Antibody Fv designs against ClpS

The target was the ATP-dependent Clp protease adapter protein ClpS from Gammaproteobacteria: MSDRKPSQDSDADLVVESARPKTKRPPQFKVVMHNDDYTPMEFVVEVLQGVFGMPRDKAVQVMLTVHTRGKAVAGTYTAQIAETKTAMANDHARAHQHPLLCTMEQA

The starting Fv, with its heavy chain (HC) and light chain (LC) each numbered sequentially, was: VH: DVQLQESGPGLVKPSQSLSLTCTVTGYSITRGFNWNWIRQFPGNKLEWMGYIYSGGKTKYNPSLKSRISITRDTSKNQFFLQLNSVTTEDTATYYCAIARGDNSYWGQGTLVTVSA VL: DIVLTQSPTIMSVSPGEKVTLTCSASSSVNDDQFYWYQQKPGSSPKVWIYSASNLQSGVPARFSGSGSGTSYSLTISSMEAEDAASYFCLQWNLESWTFGGGTKLELK

This is the structural model for those sequences.
């Protein structure tokens, strides 16, 4: 929808480095969802809808991108929001005993 | 189709606790992500109170943090609100709700009046 | 903490008039998490516009949403009697739900 393409190259477990607060806008971070062979597709759609606020059609498209491309950007947010969404997606997956993994990286 | 319905006492005395139940049908509360309590004051102002989510974890509005507890019973597909030490300022219509994707699903609301 | 401000609290308009409701945010919000809700007396709020500009199913085409960042608008191209209701803006970011104070739209 209005998500920006990521422009930075960061690893999956990136610890957020302090961005300089003097920019007019806070630094943006991508939340990246990673493929695995075990998490059910409908569970991924539910996470994209519940955590990332996607309409179902977009959530299905993003889930298919994760499946076919190995990963996809679930959204782009300020650091605190990205951290919260990443943690909540992973917590939800672990509560249902799924290996689904989200990480964050600077956009 | 998920449906939510609030229930509980409509009248509570000051200094007592307000206890409400949200009964969810058509969808398991373990499948949904966050299950909210929201209240609407006289004069129409809306206030998010908090939610319960995966594994029984909660997040609360900081203005209510010392007084609020949200719990659930997954076997009954219900979640609960307890608000302690109420005053007349807690008089409001209380809703349970879930937001998913492009929509949200709300109960019909239940009015709770706090008066002596 | 983000504060959403809607003003005025009450707006009276004649049938057929163009209506613009505004919502200002104290800091930038994500368009995908920005909603307009409609509420009629005796009913719970309903999503009217999602992701800032998308009409929910069943919403008449005379409604539109626009804006980004800190400034959002809901527009009715021609006011009809059934449009009289309270309208709330909402931003949801999983830490909290933030509601605007609402505008009551009345037919005059």
């Amino acid at each position: 929808m209005s998500d920006r393409k990521p422009s930075q190259d960061s690893d999956a477990d990136l610890v957020v480095e302090s961005a300089r607060p003097k920019t007019k806008r806070p630094p943006q971070f991508k939340v990246v969802m990673h493929n695995d062979d075990y998490t059910p597709m409908e569970f991924v759609v539910e996470v994209l809808q519940g955590v990332f606020g996607m309409p179902r059609d977009k959530a299905v498209q993003v889930m298919l991108t994760v499946h076919t491309r190995g990963k996809a950007v679930a959204g782009t947010y300020t650091a605190q929001i990205a951290e919260t969404k990443t943690a909540m997606a992973n917590d939800h997956a672990r509560a249902h005993q799924h290996p689904l993994l989200c990480t964050m990286e600077q956009a | 189709d998920v449906q939510l319905q609030e229930s509980g006492p409509g009248l509570v005395k000051p200094s007592q606790s307000l206890s409400l139940t949200c009964t969810v049908t058509g969808y398991s509360i373990t499948r949904g992500f966050n299950w909210n309590w929201i209240r609407q004051f006289p004069g129409n102002k809306l206030e998010w109170m908090g939610y319960i989510y995966s594994g029984g974890k909660t997040k609360y509005n900081p203005s209510l943090k010392s007084r609020i507890s949200i719990t659930r019973d997954t076997s009954k597909n219900q979640f609960f609100l307890q608000l302690n030490s109420v005053t007349t300022e807690d008089t409001a219509t209380y809703y349970c709700a879930i937001a998913r994707g492009d929509n949200s699903y709300w109960g019909q609301g239940t009015l709770v009046t706090v008066s002596a | 903490d983000i504060v959403l401000t809607q003003s005025p609290t009450i707006m009276s308009v004649s049938p057929g008039e163009k209506v613009t409701l505004t919502c200002s945010a104290s800091s930038s919000v994500n368009d995908d998490q920005f909603y307009w809700y409609q509420q009629k007396p005796g009913s719970s709020p309903k999503v009217w516009i999602y992701s800032a500009s998308n009409l929910q199913s069943g919403v008449p085409a005379r409604f539109s949403g626009s804006g980004s960042g800190t400034s959002y608008s809901l527009t009715i191209s021609s006011m009809e009697a059934e449009d009289a209701a309270s309208y709330f803006c909402l931003q949801w970011n999983l830490e909290s739900w933030t509601f605007g104070g609402g505008t009551k739209l009345e037919l005059k």

All structures and effects on binding were computed predictions, not measurements.

The first candidate combined HC R31->Y with LC S51->A, and the predicted effect on binding was detrimental. HC R31, in CDR-H1, had formed a salt bridge with target E46, which a neutral tyrosine could not reproduce. LC S51, in CDR-L2, had no stable contact. The variant could not be placed reliably on the target, so the cause stayed uncertain, and the starting design remained the current lead.

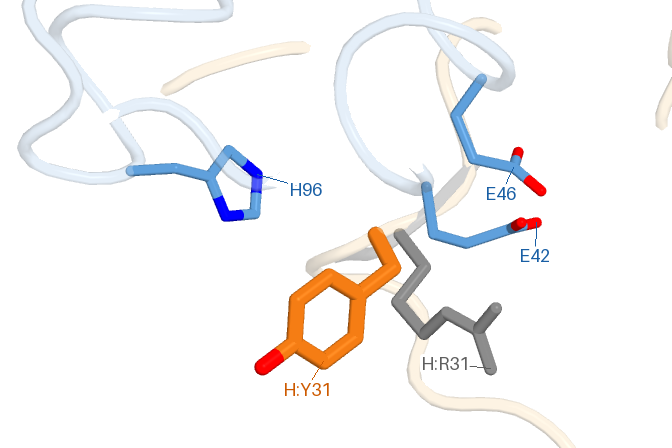
HC R31->Y with target E42, E46 and H96, showing the old side chain in gray, the new in orange and the target residues in blue. These views use one predicted model apiece and draw its polar contacts as dashes; some don't hold up in repeat predictions, and the text doesn't count them.

Our model estimated that HC R31->P with HC G55->A left binding about the same. The Fv shifted, and proline traded the salt bridge for packing against target D91 and a backbone hydrogen bond to target H92. HC position 55, in CDR-H2, stayed unengaged. HC D102 gained hydrogen bonds to target Q49 and the R56 backbone, and LC W92 met target G53, while HC T30 and S54 lost their holds on target H96 and H92, respectively. Gains and losses apparently balanced, and neither mutation was kept.

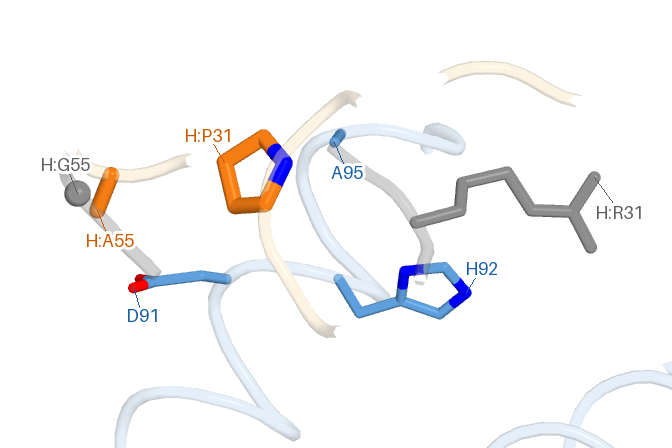
HC R31->P and HC G55->A with target D91, H92 and A95, the old binder overlaid on the new pose.

For HC S54->Y with LC E95->D, the prediction was greatly weakened binding. HC S54, in CDR-H2, had packed against and hydrogen-bonded to target H92, and LC E95, in CDR-L3, had done the same with target T84. No dependable pose emerged. Tyrosine may have crowded the histidine, and the shorter aspartate may have fallen short of the threonine.

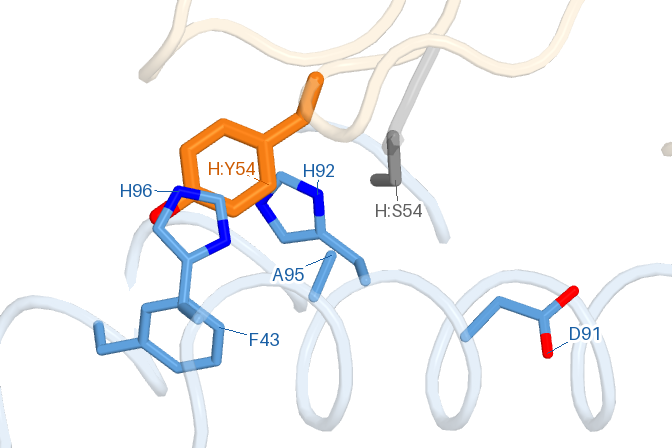
HC S54->Y overlaid on the earlier pose, with target F43, D91, H92, A95 and H96.

Binding was next modelled for HC K59->S with HC G101->F, and the result was a large loss relative to the current lead. HC K59, in CDR-H2, had no consistent partner, but HC G101, in CDR-H3, had made a backbone-to-backbone hydrogen bond with target Q49. Such a close approach plausibly left no room for a phenyl ring, although the new arrangement was unresolved.

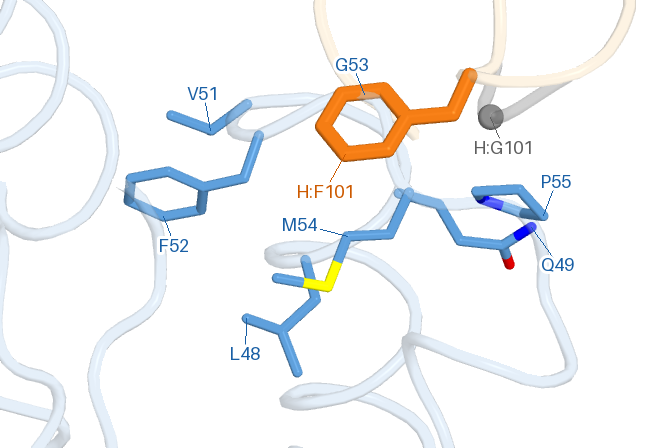
HC G101->F overlaid on the earlier pose, with target Q49, G53, P55 and neighbors.

HC Y27->R with LC D31->E was predicted to make the Fv bind far worse. HC Y27, in CDR-H1, had only grazed target E46, and LC D31, in CDR-L1, had made no lasting contact. These contacts did not explain the loss, and the variant gave no reliable pose to inspect.

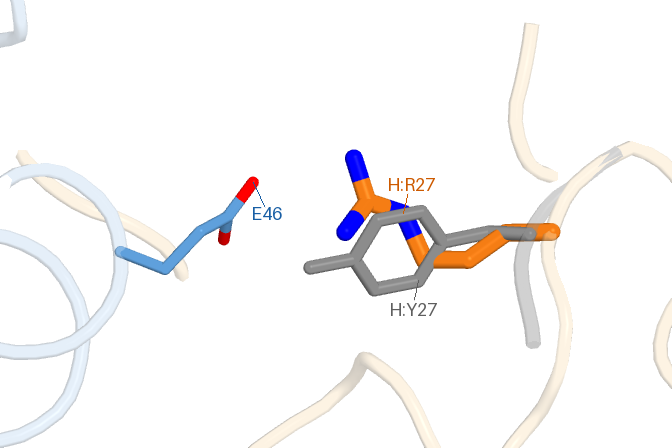
HC Y27->R overlaid on the earlier pose, with target E46.

With HC S54->L and HC K57->I in place, the Fv was expected to underperform the current lead by a wide margin. These CDR-H2 residues had supplied a hydrogen bond to target H92 and a salt bridge to target D91, respectively. Aliphatic side chains could supply neither, which suggested that this stretch of target helix preferred polar partners. The variant's placement was uncertain.

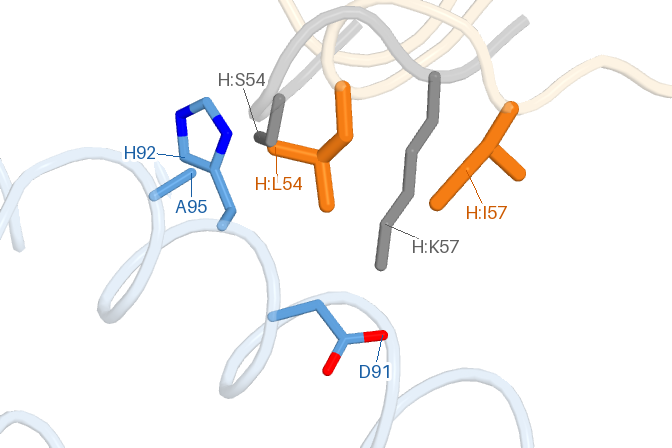
HC S54->L and HC K57->I with target D91, H92 and A95.

The computed effect of HC F33->L with LC D32->S was strongly detrimental. HC F33, in CDR-H1, had rested against target G50, V51, M88 and H92, while LC D32, in CDR-L1, had lightly touched target K58. Leucine offered less hydrophobic surface, and serine removed a negative charge near a lysine. With no trustworthy pose, this candidate alone could not separate the two possibilities.

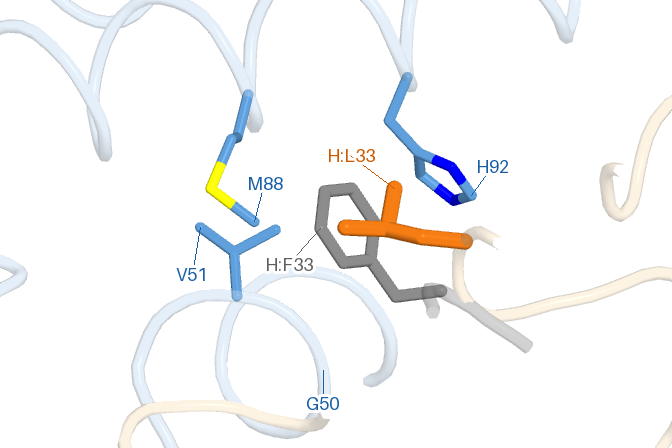
HC F33->L with target G50, V51, M88 and H92.

Our model estimated that HC G55->V with HC G101->R sharply diminished binding. Both mutations replaced loop glycines, but only HC G101 had a steady contact, its backbone bond to target Q49. Arginine may have obstructed that approach, or the branched valine may have strained CDR-H2. No clear binding mode remained.

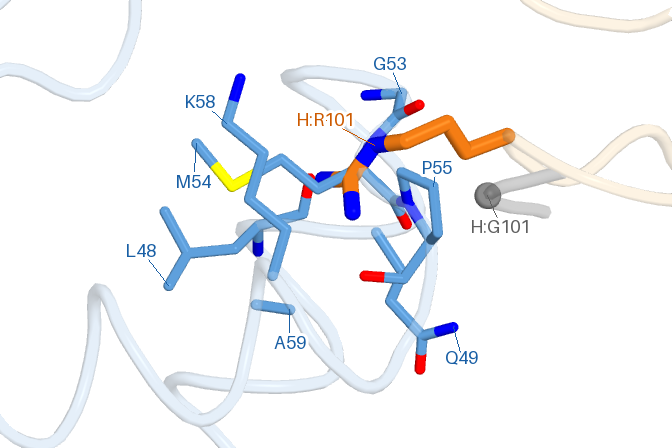
HC G101->R overlaid on the earlier pose, with target Q49, P55, K58 and neighbors.

For HC Y53->N with HC R100->Y, predicted binding was much weaker than the current lead's. HC Y53, in CDR-H2, had lain against target M88, and HC R100, in CDR-H3, had formed a salt bridge with target E46. Removing an aromatic surface and a complementary charge together could have accounted for the loss, though the new contacts could not be determined.

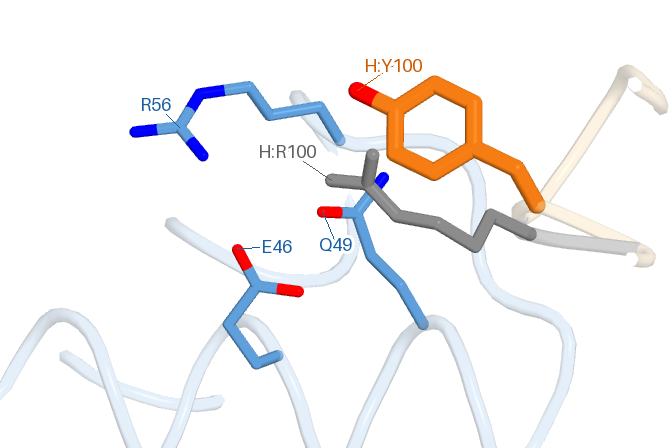
HC R100->Y overlaid on the earlier pose, with target E46, Q49 and R56.

Binding was then modelled for HC F33->L with HC K59->R, and the result was a gain over the current lead. Leucine kept the packing against target G50, V51 and H92 but gave up M88, and arginine, like the lysine before it, found no steady partner. The contacts therefore did not explain the gain. Leucine was evidently acceptable here, which cast suspicion on its earlier companion, LC D32->S. HC L33 and R59 were both carried forward in the new lead.

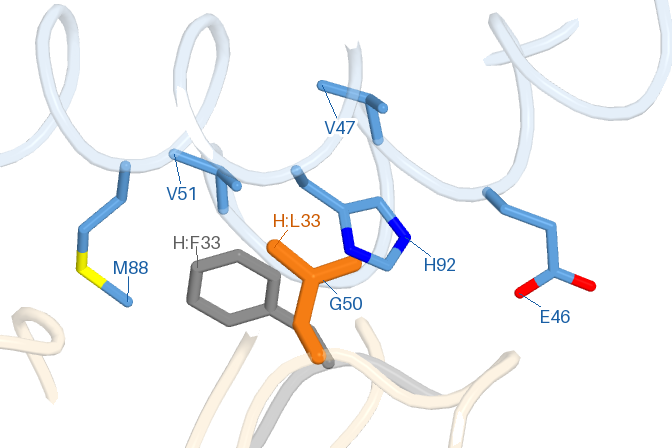
HC F33->L with target E46, V47, G50, V51, M88 and H92.

LC Y35->N with LC Y50->L was predicted to make this lead bind far worse. LC Y35, in CDR-L1, had no regular contact, whereas the framework residue LC Y50 had packed against target P55. Aromatic rings pair well with proline, and leucine may have been a poor substitute, but the pose was too uncertain to confirm it.

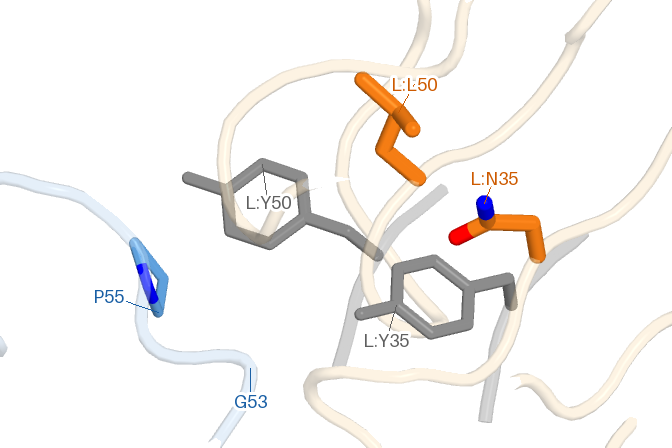
LC Y50->L and LC Y35->N with target G53 and P55.

With HC Y51->N and LC S51->Y in place, the Fv fell far below the current lead in predicted binding. HC Y51, in CDR-H2, had helped cover target M88, a job for which a small polar amide seemed ill suited. The LC mutation added bulk at a previously unengaged position. Either could have contributed, and no convincing pose was found.

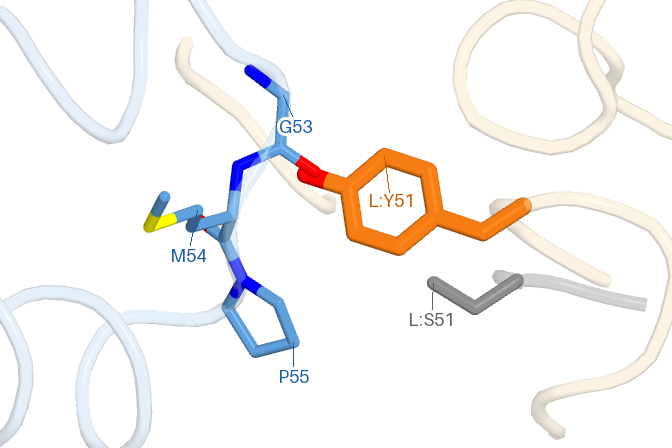
LC S51->Y with target G53, M54 and P55.

The modelled effect of HC K57->Q with HC A99->R on binding was severely detrimental. Glutamine lacked the charge behind the salt bridge from HC K57 to target D91. HC A99 had no persistent contact, but a long, charged side chain there might have disturbed CDR-H3. The variant's own contacts were unresolved.

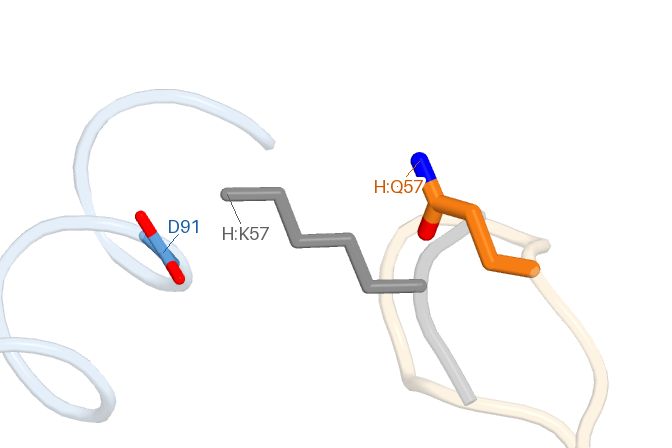
HC K57->Q with target D91.

Our model estimated that HC G32->N with HC G101->S greatly diminished binding. HC G32, in CDR-H1, had only brushed target H92. Even serine might have been too large to preserve the backbone bond from HC position 101 to target Q49, although either glycine could have been needed for loop shape. The Fv had no well-defined placement.

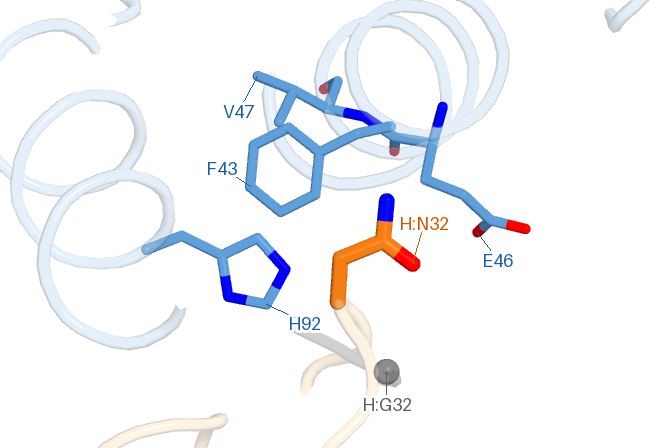
HC G32->N overlaid on the earlier pose, with target F43, E46, V47 and H92.

For LC D32->S with LC E95->D, the prediction was far weaker binding than the current lead's. The first mutation removed the acid near target K58, and the second shortened the side chain that had bonded to target T84. Each had already appeared in a large loss, hinting that charge and reach mattered, but neither was tested alone and this pose was unreliable.

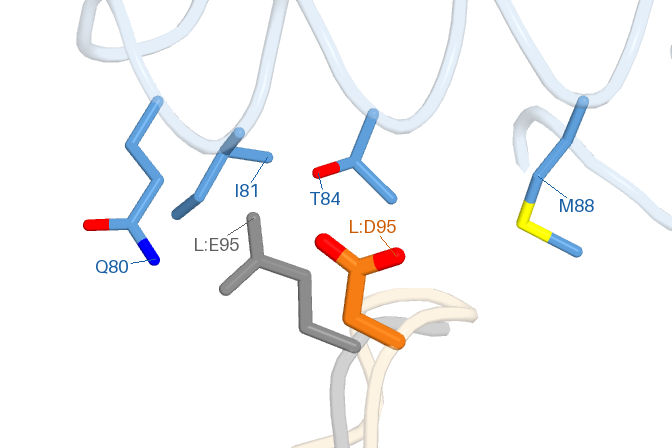
LC E95->D overlaid on the earlier pose, with target Q80, I81, T84 and M88.

Binding was computed for HC T30->F with HC G101->D, and the result was a heavy loss relative to the current lead. Both original residues had made backbone hydrogen bonds, HC T30 in CDR-H1 to target H96 and HC G101 to target Q49. Larger side chains could have pushed these partners apart, though no firm pose showed it. Aromatic, basic, small polar and acidic replacements of HC G101 had now all accompanied large losses.

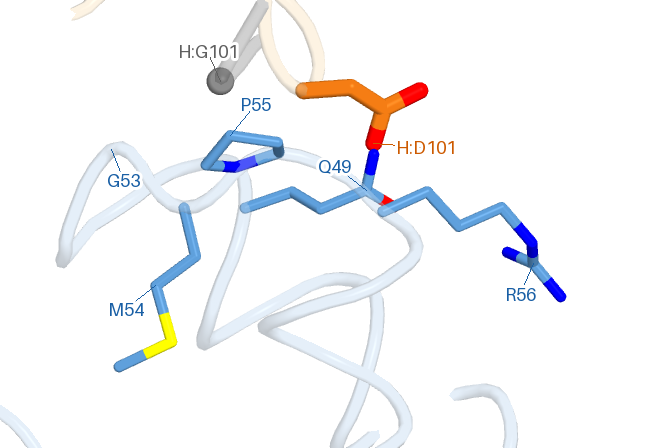
HC G101->D overlaid on the earlier pose, with target Q49, G53, M54, P55 and R56.

LC N30->D with LC Y35->N was predicted to make the Fv bind far better. In CDR-L1, LC N30 had only skimmed target T76 and Y77, whereas aspartate packed against Y77. LC position 35 had no stable contact before or after. New hydrogen bonds appeared elsewhere, from HC N34 to the target G50 backbone, HC Y53 to target D91 and HC R59 to target T84. The pair may have let the whole Fv seat more closely, although neither mutation could be credited alone. The result also made LC Y50->L the likelier cause of the earlier loss involving LC Y35->N. LC D30 and N35 both joined the current lead.

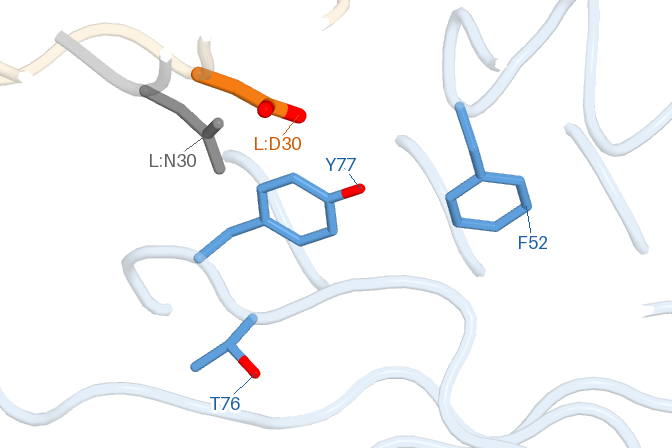
LC N30->D with target F52, T76 and Y77.

With HC Y53->N and LC D32->S in place, the Fv was predicted to underperform the current lead substantially. HC Y53 had packed against target M88 and bonded to target D91, and asparagine held neither. LC D32 had by now formed a salt bridge with target K58, while serine merely grazed target F52 and G53. The Fv shifted, gaining hydrogen bonds from HC Y27 to target E46 and HC S54 to target H96, plus a salt bridge from LC D30 to target K85. It also lost the bond from HC N34 to target G50 and the packing of HC Y51 and S54 against target M88 and H92, respectively. The new polar contacts apparently could not compensate, and neither mutation was kept.

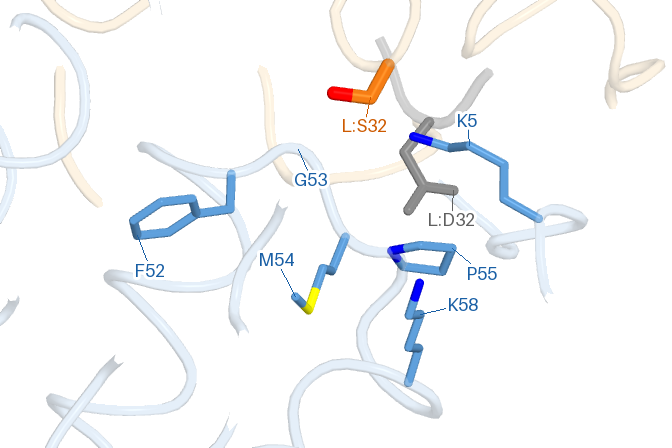
LC D32->S with target K5, F52, G53, M54, P55 and K58.

The best design overall carried HC F33->L, HC K59->R, LC N30->D and LC Y35->N, and was predicted to bind far better than the start, with a confidently modelled interface: VH: DVQLQESGPGLVKPSQSLSLTCTVTGYSITRGLNWNWIRQFPGNKLEWMGYIYSGGKTRYNPSLKSRISITRDTSKNQFFLQLNSVTTEDTATYYCAIARGDNSYWGQGTLVTVSA VL: DIVLTQSPTIMSVSPGEKVTLTCSASSSVDDDQFNWYQQKPGSSPKVWIYSASNLQSGVPARFSGSGSGTSYSLTISSMEAEDAASYFCLQWNLESWTFGGGTKLELK

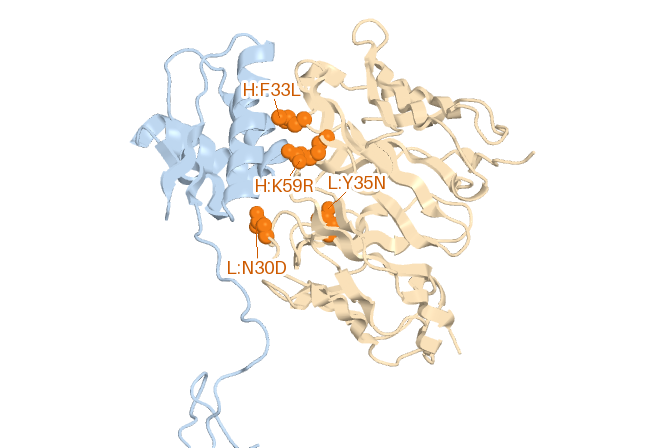
The final complex, with the target in pale blue, the Fv in pale orange and side chains that differ from the start as orange spheres.

Because mutations always came in pairs, preferences at single positions remained inferences. The predictions favored hydrophobic cover over target G50, V51 and M88, supplied by HC L33, the aromatic HC Y51 and Y53, and LC L94. On the adjoining target loop, they favored aromatic packing from LC W92 against target G53 and LC Y50 against target P55. Beside target Q49, they favored glycine at HC 101, with HC D102 adding a hydrogen bond.

Around that center, the favored design matched charges and hydrogen-bonding groups: HC R31 with target E46, HC K57 with target D91, LC D32 with target K58, the small HC S54 with target H92, and the long HC R59 and LC E95 with target T84. In CDR-L1, aspartate at LC 30, against target Y77, was favored together with asparagine at LC 35. The predictions argued against adding a side chain at HC 101, adding bulk at HC 54, removing the rings at HC 51, HC 53 or LC 50, neutralizing HC K57 or LC D32, and shortening LC E95.